The starting design was an antibody Fv that sat against an edge strand, and the turn leading into it, of an EF-Tu-like domain from an Actinoallomurus protein. All structures and outcomes described here come from a structural model and remain unverified predictions.

Target: MSTHDFHFVVERVFGIAGRGTVAVGTLVSGQVTSGDTVCLHTDAGIVRVDDVWVELTGAGTDRLALLFRGLTKEDLLPGTIVRSCRD

Starting design: VH: QVQLVQSGGEVKKPGASVKVSCKASGYTFTDDYISWVRQAPGQGLEWMGWIDPDDGETNYEQKFQGRVTMTTDTSTGTAYMELRSLTSDDTAVYYCARVNFLSNTWIYAKVMDVWGQGTTVTVSS VL: DIQLTQSPDSLAVSLGERATINCKSSQSLFLRIFSRNALAWYQQKPGQPPKLLIYWASNRESGVPDRFSGSGSGTDFTLTISSLQAEDVAVYYCQQTRNRSKTFGGGTKVDIK

Computed backbone of the complex, before any changes:
């Protein structure tokens, strides 16, 4: 239910050596928990990505930072939509 | 069965506008994008843009930006493409197509898997 | 903006013979996160709308005969019809699906020799 509603818009992307790639953006709706599987909606298609970690929640804001350990900076573009996966 | 049925052909004068409809059936209309593609006589396919019926988001090819408006009516399952300020260069067959997310368990391709029959728009003075 | 160049513009192939159509992209269509190339092939028979044949460069759409195959990677792609049939007379289009603009190649007309 909550994972069905998760909707996050990537605004900025940073590579962190030895850790992976961080996407900072706006949480539009729903919620995500560290360890969750999410779906990246890209211009070319949709891909499931496991083991997403919540790095940062802005105090009193809808800002969120998500760590993707298996992705590079080139794998994520600003404007990518991160959502719960449909089944 | 999934089907896209388009409105009938139209004859227009330069400077007018045309609005083509595309009635979808056989699937959940808000699940998939609708793309519009045109084909001038004897020419190849030209992508015009897409619309997401779920939230109304659109993306238009730069050539058409400012002249095209794509909309949907989710209550009827119908997509619309309006092209304004027509010239003779806009004479073409206009197709709508469903952009389906063809899947395996890990990846989904965005491809135009079902096409409407086409609508001929003729622009002549 | 990604441009696609198809070659040849037209070809004539005897029934049962192999037809080969090339598509060259101005930019790589390979996407690491998908481990796939974002290229599709469509068939358009005279008087009909286009029909999807191949996606992700080499994946055959359901109901498409085994004689159709796609190959290639990066910027160079090929559609092969291993044994041309009469019903394969059509124009074939490649399409890049990498970015928001879903541009098509110029088309390749296939006729029976």
């Amino acid at each position: 239910m909550s994972t069905h509603d998760f909707h996050f818009v990537v605004e900025r992307v940073f590579g962190i050596a030895g850790r992976g790639t961080v996407a900072v953006g706006t949480l539009v709706s729903g919620q995500v928990t560290s360890g969750d599987t999410v779906c990246l909606h890209t211009d070319a298609g949709i891909v499931r990505v496991d083991d997403v970690w919540v790095e940062l929640t802005g105090a009193g804001t809808d800002r969120l930072a998500l760590l993707f350990r298996g992705l590079t900076k080139e794998d994520l573009l600003p404007g990518t939509i991160v959502r719960s996966c449909r089944d | 069965q999934v089907q896209l049925v388009q409105s009938g052909g139209e004859v227009k004068k330069p400077g007018a506008s045309v609005k083509v409809s595309c009635k979808a059936s056989g699937y959940t209309f808000t699940d998939d994008y609708i793309s519009w593609v045109r084909q001038a006589p004897g020419q190849g396919l030209e992508w015009m843009g897409w619309i997401d019926p779920d939230d109304g988001e659109t993306n238009y090819e730069q050539k058409f930006q400012g002249r095209v408006t794509m909309t949907t009516d989710t209550s009827t399952g119908t997509a619309y493409m309006e092209l304004r300020s027509l010239t003779s260069d806009d004479t073409a067959v206009y197709y709508c197509a469903r952009v389906n997310f063809l899947s395996n368990t890990w990846i989904y391709a965005k491809v135009m898997d079902v096409w409407g029959q086409g609508t001929t728009v003729t622009v002549s003075s | 903006d990604i441009q696609l160049t198809q070659s040849p513009d037209s070809l004539a192939v005897s029934l049962g013979e192999r037809a080969t159509i090339n598509c060259k992209s101005s930019q790589s269509l390979f996407l690491r996160i998908f481990s796939r190339n974002a290229l599709a092939w469509y068939q358009q028979k005279p008087g009909q709308p286009p029909k999807l044949l191949i996606y992700w460069a080499s994946n055959r759409e359901s109901g498409v005969p085994d004689r159709f195959s796609g190959s290639g990677s990066g910027t160079d792609f090929t559609l092969t019809i291993s044994s041309l049939q009469a019903e394969d007379v059509a124009v074939y289009y490649c399409q890049q699906t990498r970015n928001r603009s879903k541009t098509f190649g110029g088309g390749t007309k296939v006729d029976i020799k």

Binder residues carry the prefix H: (heavy chain) or L: (light chain) and are numbered sequentially along each chain. Unprefixed residues are the target's.

CDR-H3 paired its backbone with I46 and R48, while L:I33 and L:F34 covered V47. Charged groups ringed this core: L:R32 met D75, L:R100 met D43, and H:D31 met R86. Each mutant was compared with its parent, the best design up to that point.

## Mutant 1: H:F101→L / H:K110→T / L:L31→Y

H:F101 rested on I46, H:K110 lay along A44 and G45 and hydrogen-bonded to the T42 backbone, and L:L31 grazed A44. Predicted affinity was far lower after the three swaps. The model could not place the mutant reliably. Shortening two contact residues may have undermined the core, though no swap could be blamed individually.

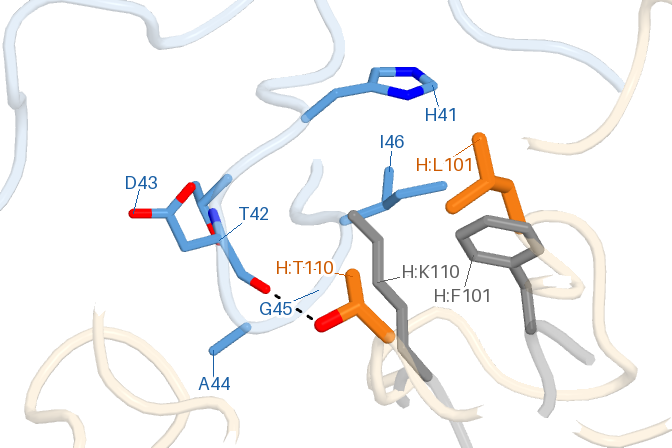
H:K110→T and H:F101→L are shown beside H41 through I46, with old side chains gray, new ones orange and target residues blue. Each close-up shows one of several predicted models, with close polar atoms joined by dashes; the text follows the consensus of the predictions, so the two can differ.

## Mutant 2: L:R98→Y

L:R98, in CDR-L3, only brushed D43 and A44. The mutant scored level with the parent and was not kept. Tyrosine stayed equally peripheral, suggesting that the charge here contributed little.

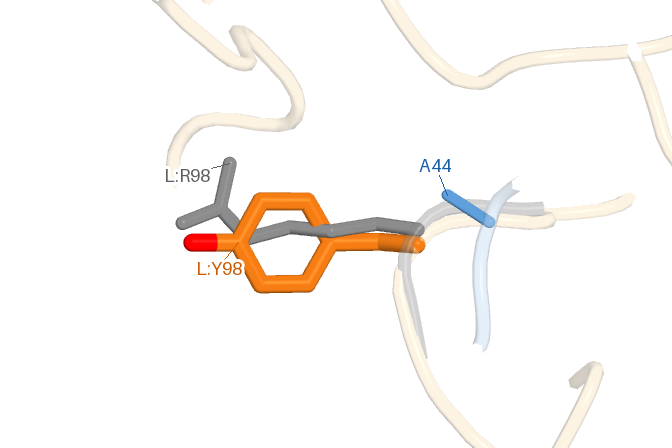
L:R98→Y is shown near A44.

## Mutant 3: H:T105→N

H:T105, in CDR-H3, made glancing contact with R48. The modelled interaction was essentially unchanged, so threonine stayed. Asparagine, another small polar residue, came no closer to engaging R48.

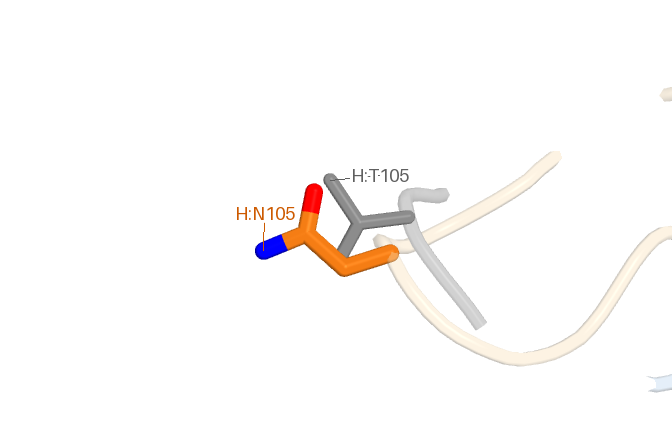
H:T105→N is shown with no target residue close enough to draw.

## Mutant 4: H:K110→Y

The CDR-H3 lysine reached the T42 backbone by lying across A44 and G45. Replacing it brought a predicted gain, and this mutant became the parent. Tyrosine preserved the hydrogen bond and extended the packing to D43 and I46. Alanine and glycine leave the backbone of a turn exposed, which probably suited a flat ring with a polar tip.

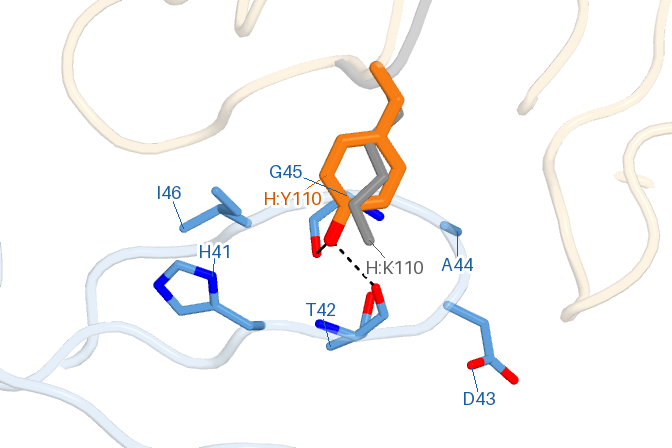
H:K110→Y is shown against the stretch from H41 to I46.

## Mutant 5: H:Y110→K / L:I33→R / L:W56→L

H:Y110 covered the turn, L:I33 nestled against V47, L71 and D75, and L:W56 skimmed A44. By the model, this mutant was much less likely to bind. No dependable binding mode emerged. Besides undoing the previous gain, it put a charge against a largely hydrophobic patch, a likely cost even with D75 nearby.

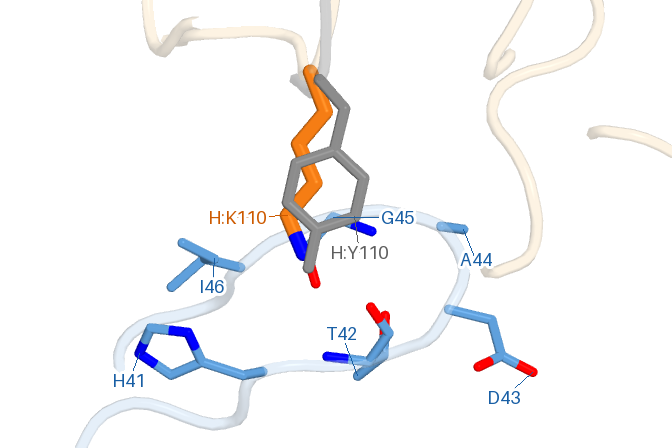
H:Y110→K is shown by H41 through I46, with the mutant laid onto the parent's pose.

## Mutant 6: H:D55→Y / H:W106→D / L:K102→R

H:D55, in CDR-H2, lay just within reach of R83. H:W106 paired with the R48 backbone and leaned on R48 and D50, while L:K102 bonded to the D43 backbone. The mutant scored above the parent, and all three swaps were carried forward.

H:Y55 now packed against H4, H7 and R83, and H:D52 gained a salt bridge to R83. H:D106 gave up D50 but held on to R48, and L:R102 kept its predecessor's bond. The new aromatic contact was a plausible source of the gain, but this mutant alone could not establish that.

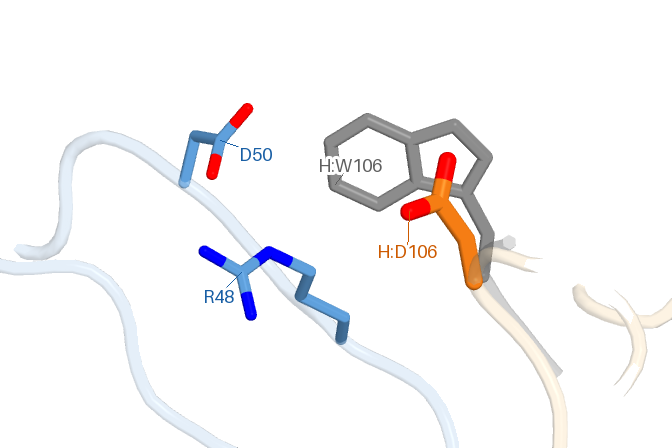
H:W106→D is shown with R48 and D50.

## Mutant 7: H:D31→T / H:D54→S / H:Y110→D

H:D31 formed a salt bridge with R86, and H:D54 with both R83 and R86. H:Y110 spanned T42 through I46, bonding to the T42 and G45 backbone. The predicted loss was large, and the model settled on no clear pose. The arginines had lost acidic partners, and a short acid had replaced the ring near D43. Either change could have been damaging.

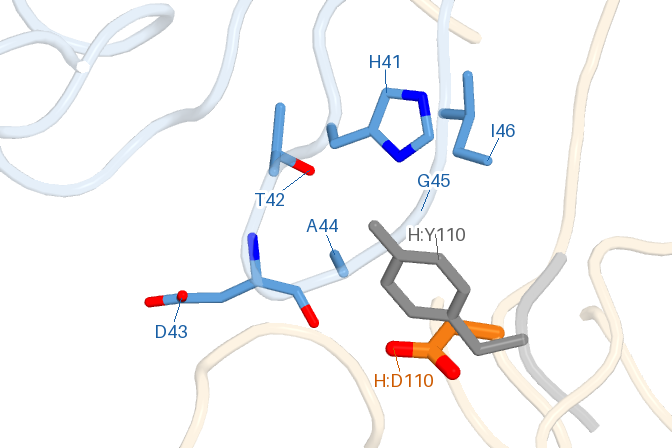
H:Y110→D is shown by H41 through I46, with the mutant superposed on the parent's pose.

## Mutant 8: H:Y108→E

H:Y108 paired with I46 through its backbone and also packed against it. The modelled interaction got weaker. Glutamate retained both contacts, but H:D106 lost its backbone bond to R48, H:I107 left V47, and H:D54 lost R83. New contacts with H41 and A44 evidently did not compensate. The ring may have helped seat CDR-H3 along the strand.

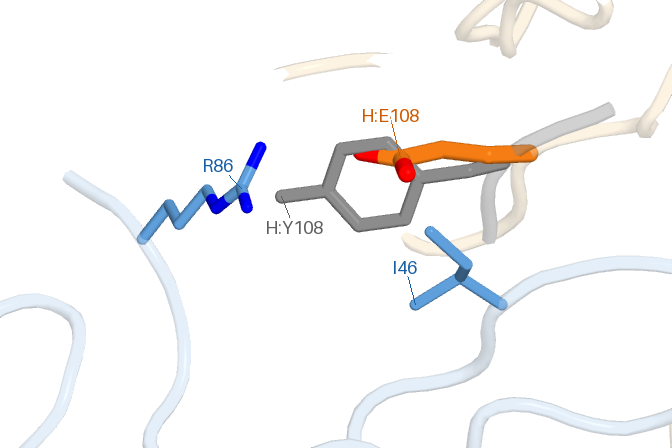
H:Y108→E is shown with I46 and R86.

## Mutant 9: H:D54→E / H:Y108→E / L:N99→T

H:D54 bridged R83 and R86, H:Y108 lay on I46, and L:N99 brushed D43. Together the swaps scored below the parent. H:E108 and L:T99 kept the old contacts, but H:E54 lost both salt bridges despite its unchanged charge, and H:Y110 lost its bond to T42. Since H:Y108→E was unfavorable alone, any cost of the longer acid remained uncertain.

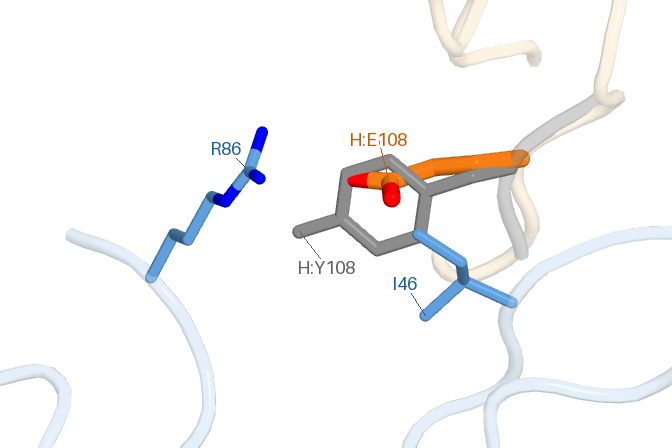
H:Y108→E, one of the three swaps, is shown near I46 and R86.

## Mutant 10: H:Y110→F

This swap removed only the hydroxyl from the tyrosine that bonded to T42 and G45. Predicted affinity fell steeply. Phenylalanine still packed on A44, G45 and I46 and made a backbone bond with A44, but the bonds to T42 and G45 were gone. The hydroxyl apparently anchored the ring in the turn.

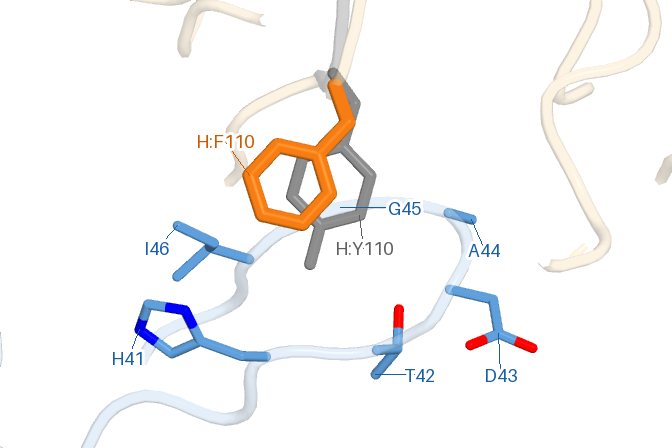
H:Y110→F is shown alongside H41 through I46.

## Mutant 11: H:Y55→L

H:Y55 lay against H4, H7 and R83. With leucine there, the mutant was less likely to bind, by the model. Only a faint contact with H7 survived. Histidine and arginine offer flat faces that probably favor an aromatic ring over a shorter, branched side chain.

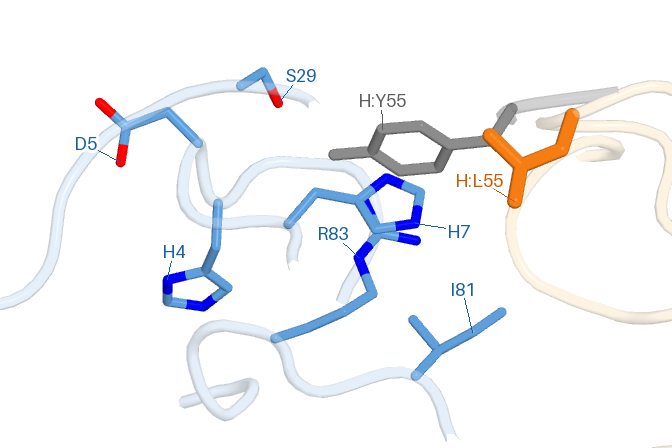
H:Y55→L is shown among H4, D5, H7, S29, I81 and R83.

## Mutant 12: H:Y110→N

The tyrosine both covered T42 through I46 and hydrogen-bonded to that stretch. The asparagine mutant scored far below the parent. It still bonded to T42, but its packing shrank to A44 and G45. With the lysine and phenylalanine results, this suggested that the position needed a polar tip and broad coverage together.

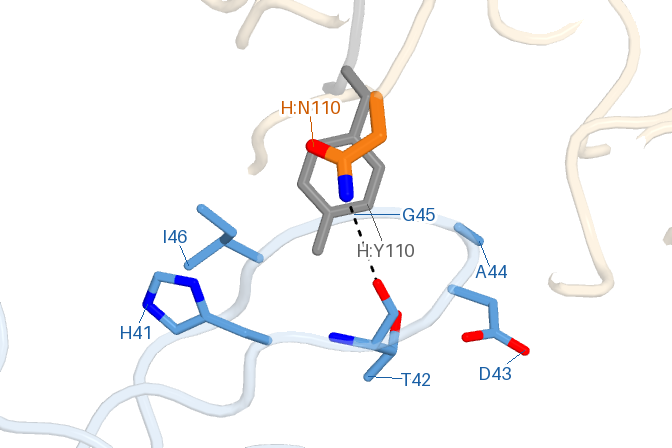
H:Y110→N is shown next to H41 through I46.

## Mutant 13: H:Y33→F

H:Y33, in CDR-H1, made only light contact with H41. The modelled interaction became much weaker. Phenylalanine had no lasting target contact, and H:Y110 lost its bond to T42 and its packing on D43. The hydroxyl may have helped organize this region, although its modest contact hardly explained so large an effect.

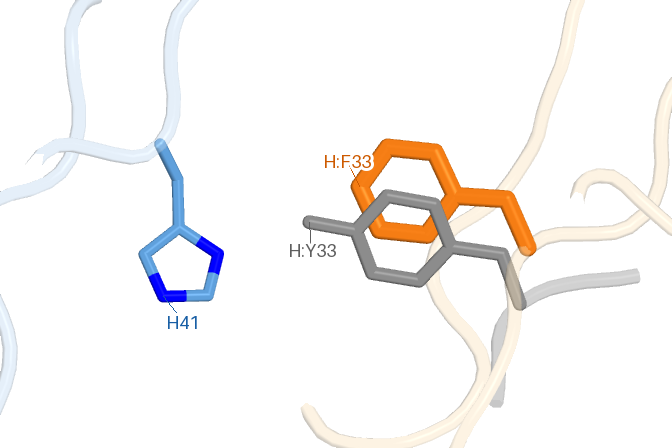
H:Y33→F is shown near H41.

## Mutant 14: H:Y55→D

This swap restored the original aspartate in place of the ring on H4, H7 and R83. A large predicted loss followed. Aspartate made no persistent contact, and both the H:D52 bridge to R83 and the H:Y110 bond to T42 disappeared. The reversion isolated the tyrosine as an important part of mutant 6, probably through its packing and its support of the neighboring salt bridge.

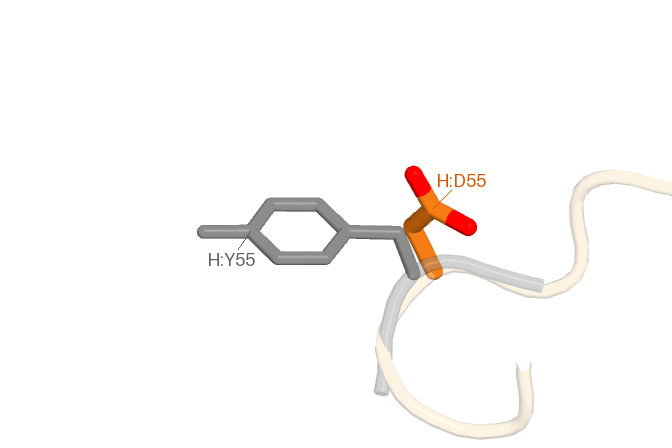
H:Y55→D is shown with the parent laid onto the mutant's pose and no target residue close enough to draw.

## Mutant 15: H:Y33→F / H:Y108→V / L:I33→M

H:Y33 grazed H41, H:Y108 lay along I46, and L:I33 touched V47, L71 and D75. Predicted affinity was much lower. Valine and methionine preserved their positions' contacts, while H:F33 lost touch with the target and H:D52 lost R83. H:Y33→F had been very costly alone, so little could be concluded about the other swaps.

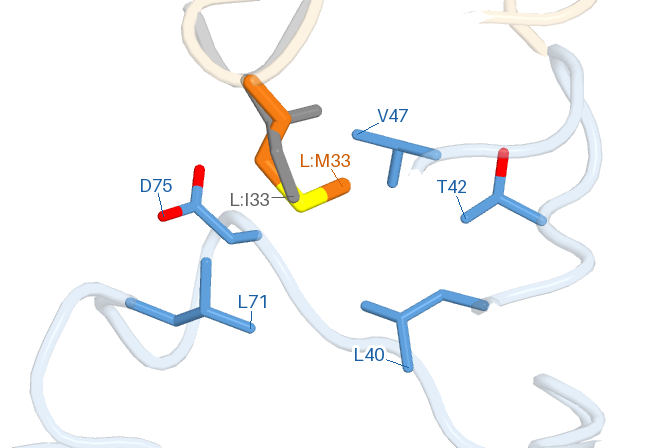
L:I33→M is shown with L40, T42, V47, L71 and D75.

## Mutant 16: H:T105→G

In this parent, H:T105 had no consistent contact with the target. The modelled interaction got stronger, and the mutant became the new parent. Glycine made no steady contact either, leaving the gain unexplained by contacts. Its backbone freedom may have eased the CDR-H3 bend in a way that threonine and asparagine could not.

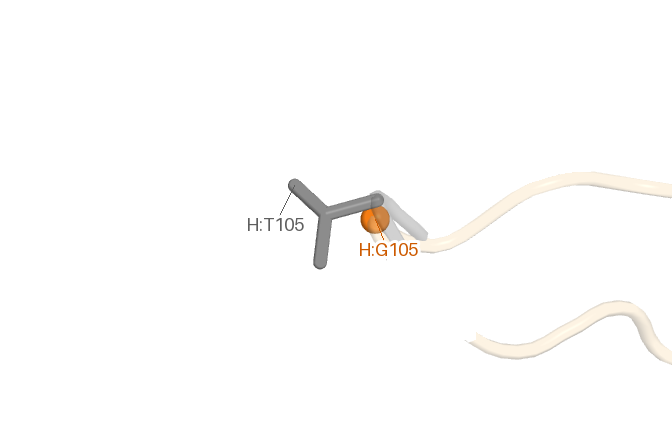
H:T105→G is shown with no target residue near enough to draw.

## Mutant 17: L:N99→T

L:N99 sat in CDR-L3 at the fringe of D43. Predicted affinity stayed about the same, and the parent was retained. Threonine was just as marginal, suggesting that either small polar residue would serve.

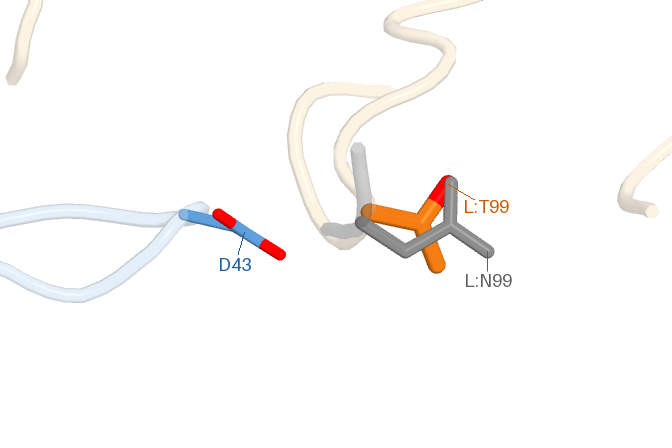
L:N99→T is shown beside D43.

## The resulting design

Mutant 16 was the best overall, with a confidently modelled interface and a predicted affinity far above that of the start. It carried H:D55→Y / H:T105→G / H:W106→D / H:K110→Y / L:K102→R.

Final design: VH: QVQLVQSGGEVKKPGASVKVSCKASGYTFTDDYISWVRQAPGQGLEWMGWIDPDYGETNYEQKFQGRVTMTTDTSTGTAYMELRSLTSDDTAVYYCARVNFLSNGDIYAYVMDVWGQGTTVTVSS VL: DIQLTQSPDSLAVSLGERATINCKSSQSLFLRIFSRNALAWYQQKPGQPPKLLIYWASNRESGVPDRFSGSGSGTDFTLTISSLQAEDVAVYYCQQTRNRSRTFGGGTKVDIK

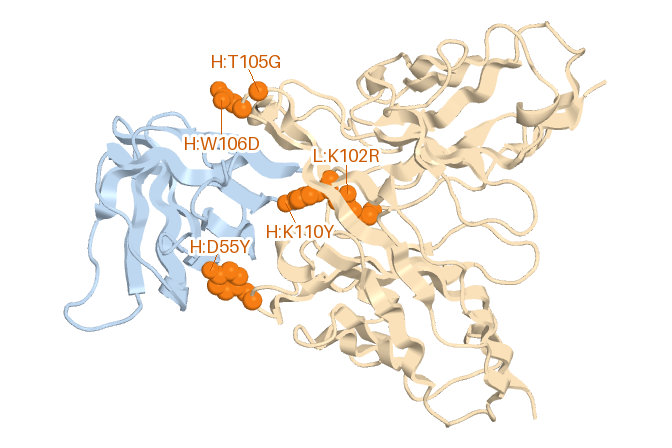
The final complex is shown with the target pale blue, the binder pale orange and the side chains that differ from the start as orange spheres.

## What the target wants

The predictions favored a CDR-H3 paired with the I46 and R48 backbone, with tyrosine rather than glutamate at H:108 and glycine at H:105. Tyrosine was also preferred at H:110 to cover the turn and bond to T42, at H:55 to pack on H7 and R83, and at H:33, which hydrogen-bonded to H41 in the final model.

Less directly tested were the hydrophobic cover that H:F101, H:I107, L:I33 and L:F34 gave to I46 and V47, and the charged rim. There, aspartates at H:31, H:52 and H:54 faced R86 and R83, and arginines at L:32 and L:100 faced D75 and D43.

The model argued most clearly against removing the hydroxyl at H:33 or H:110, or replacing the ring at H:55, H:108 or H:110 with a smaller or acidic side chain.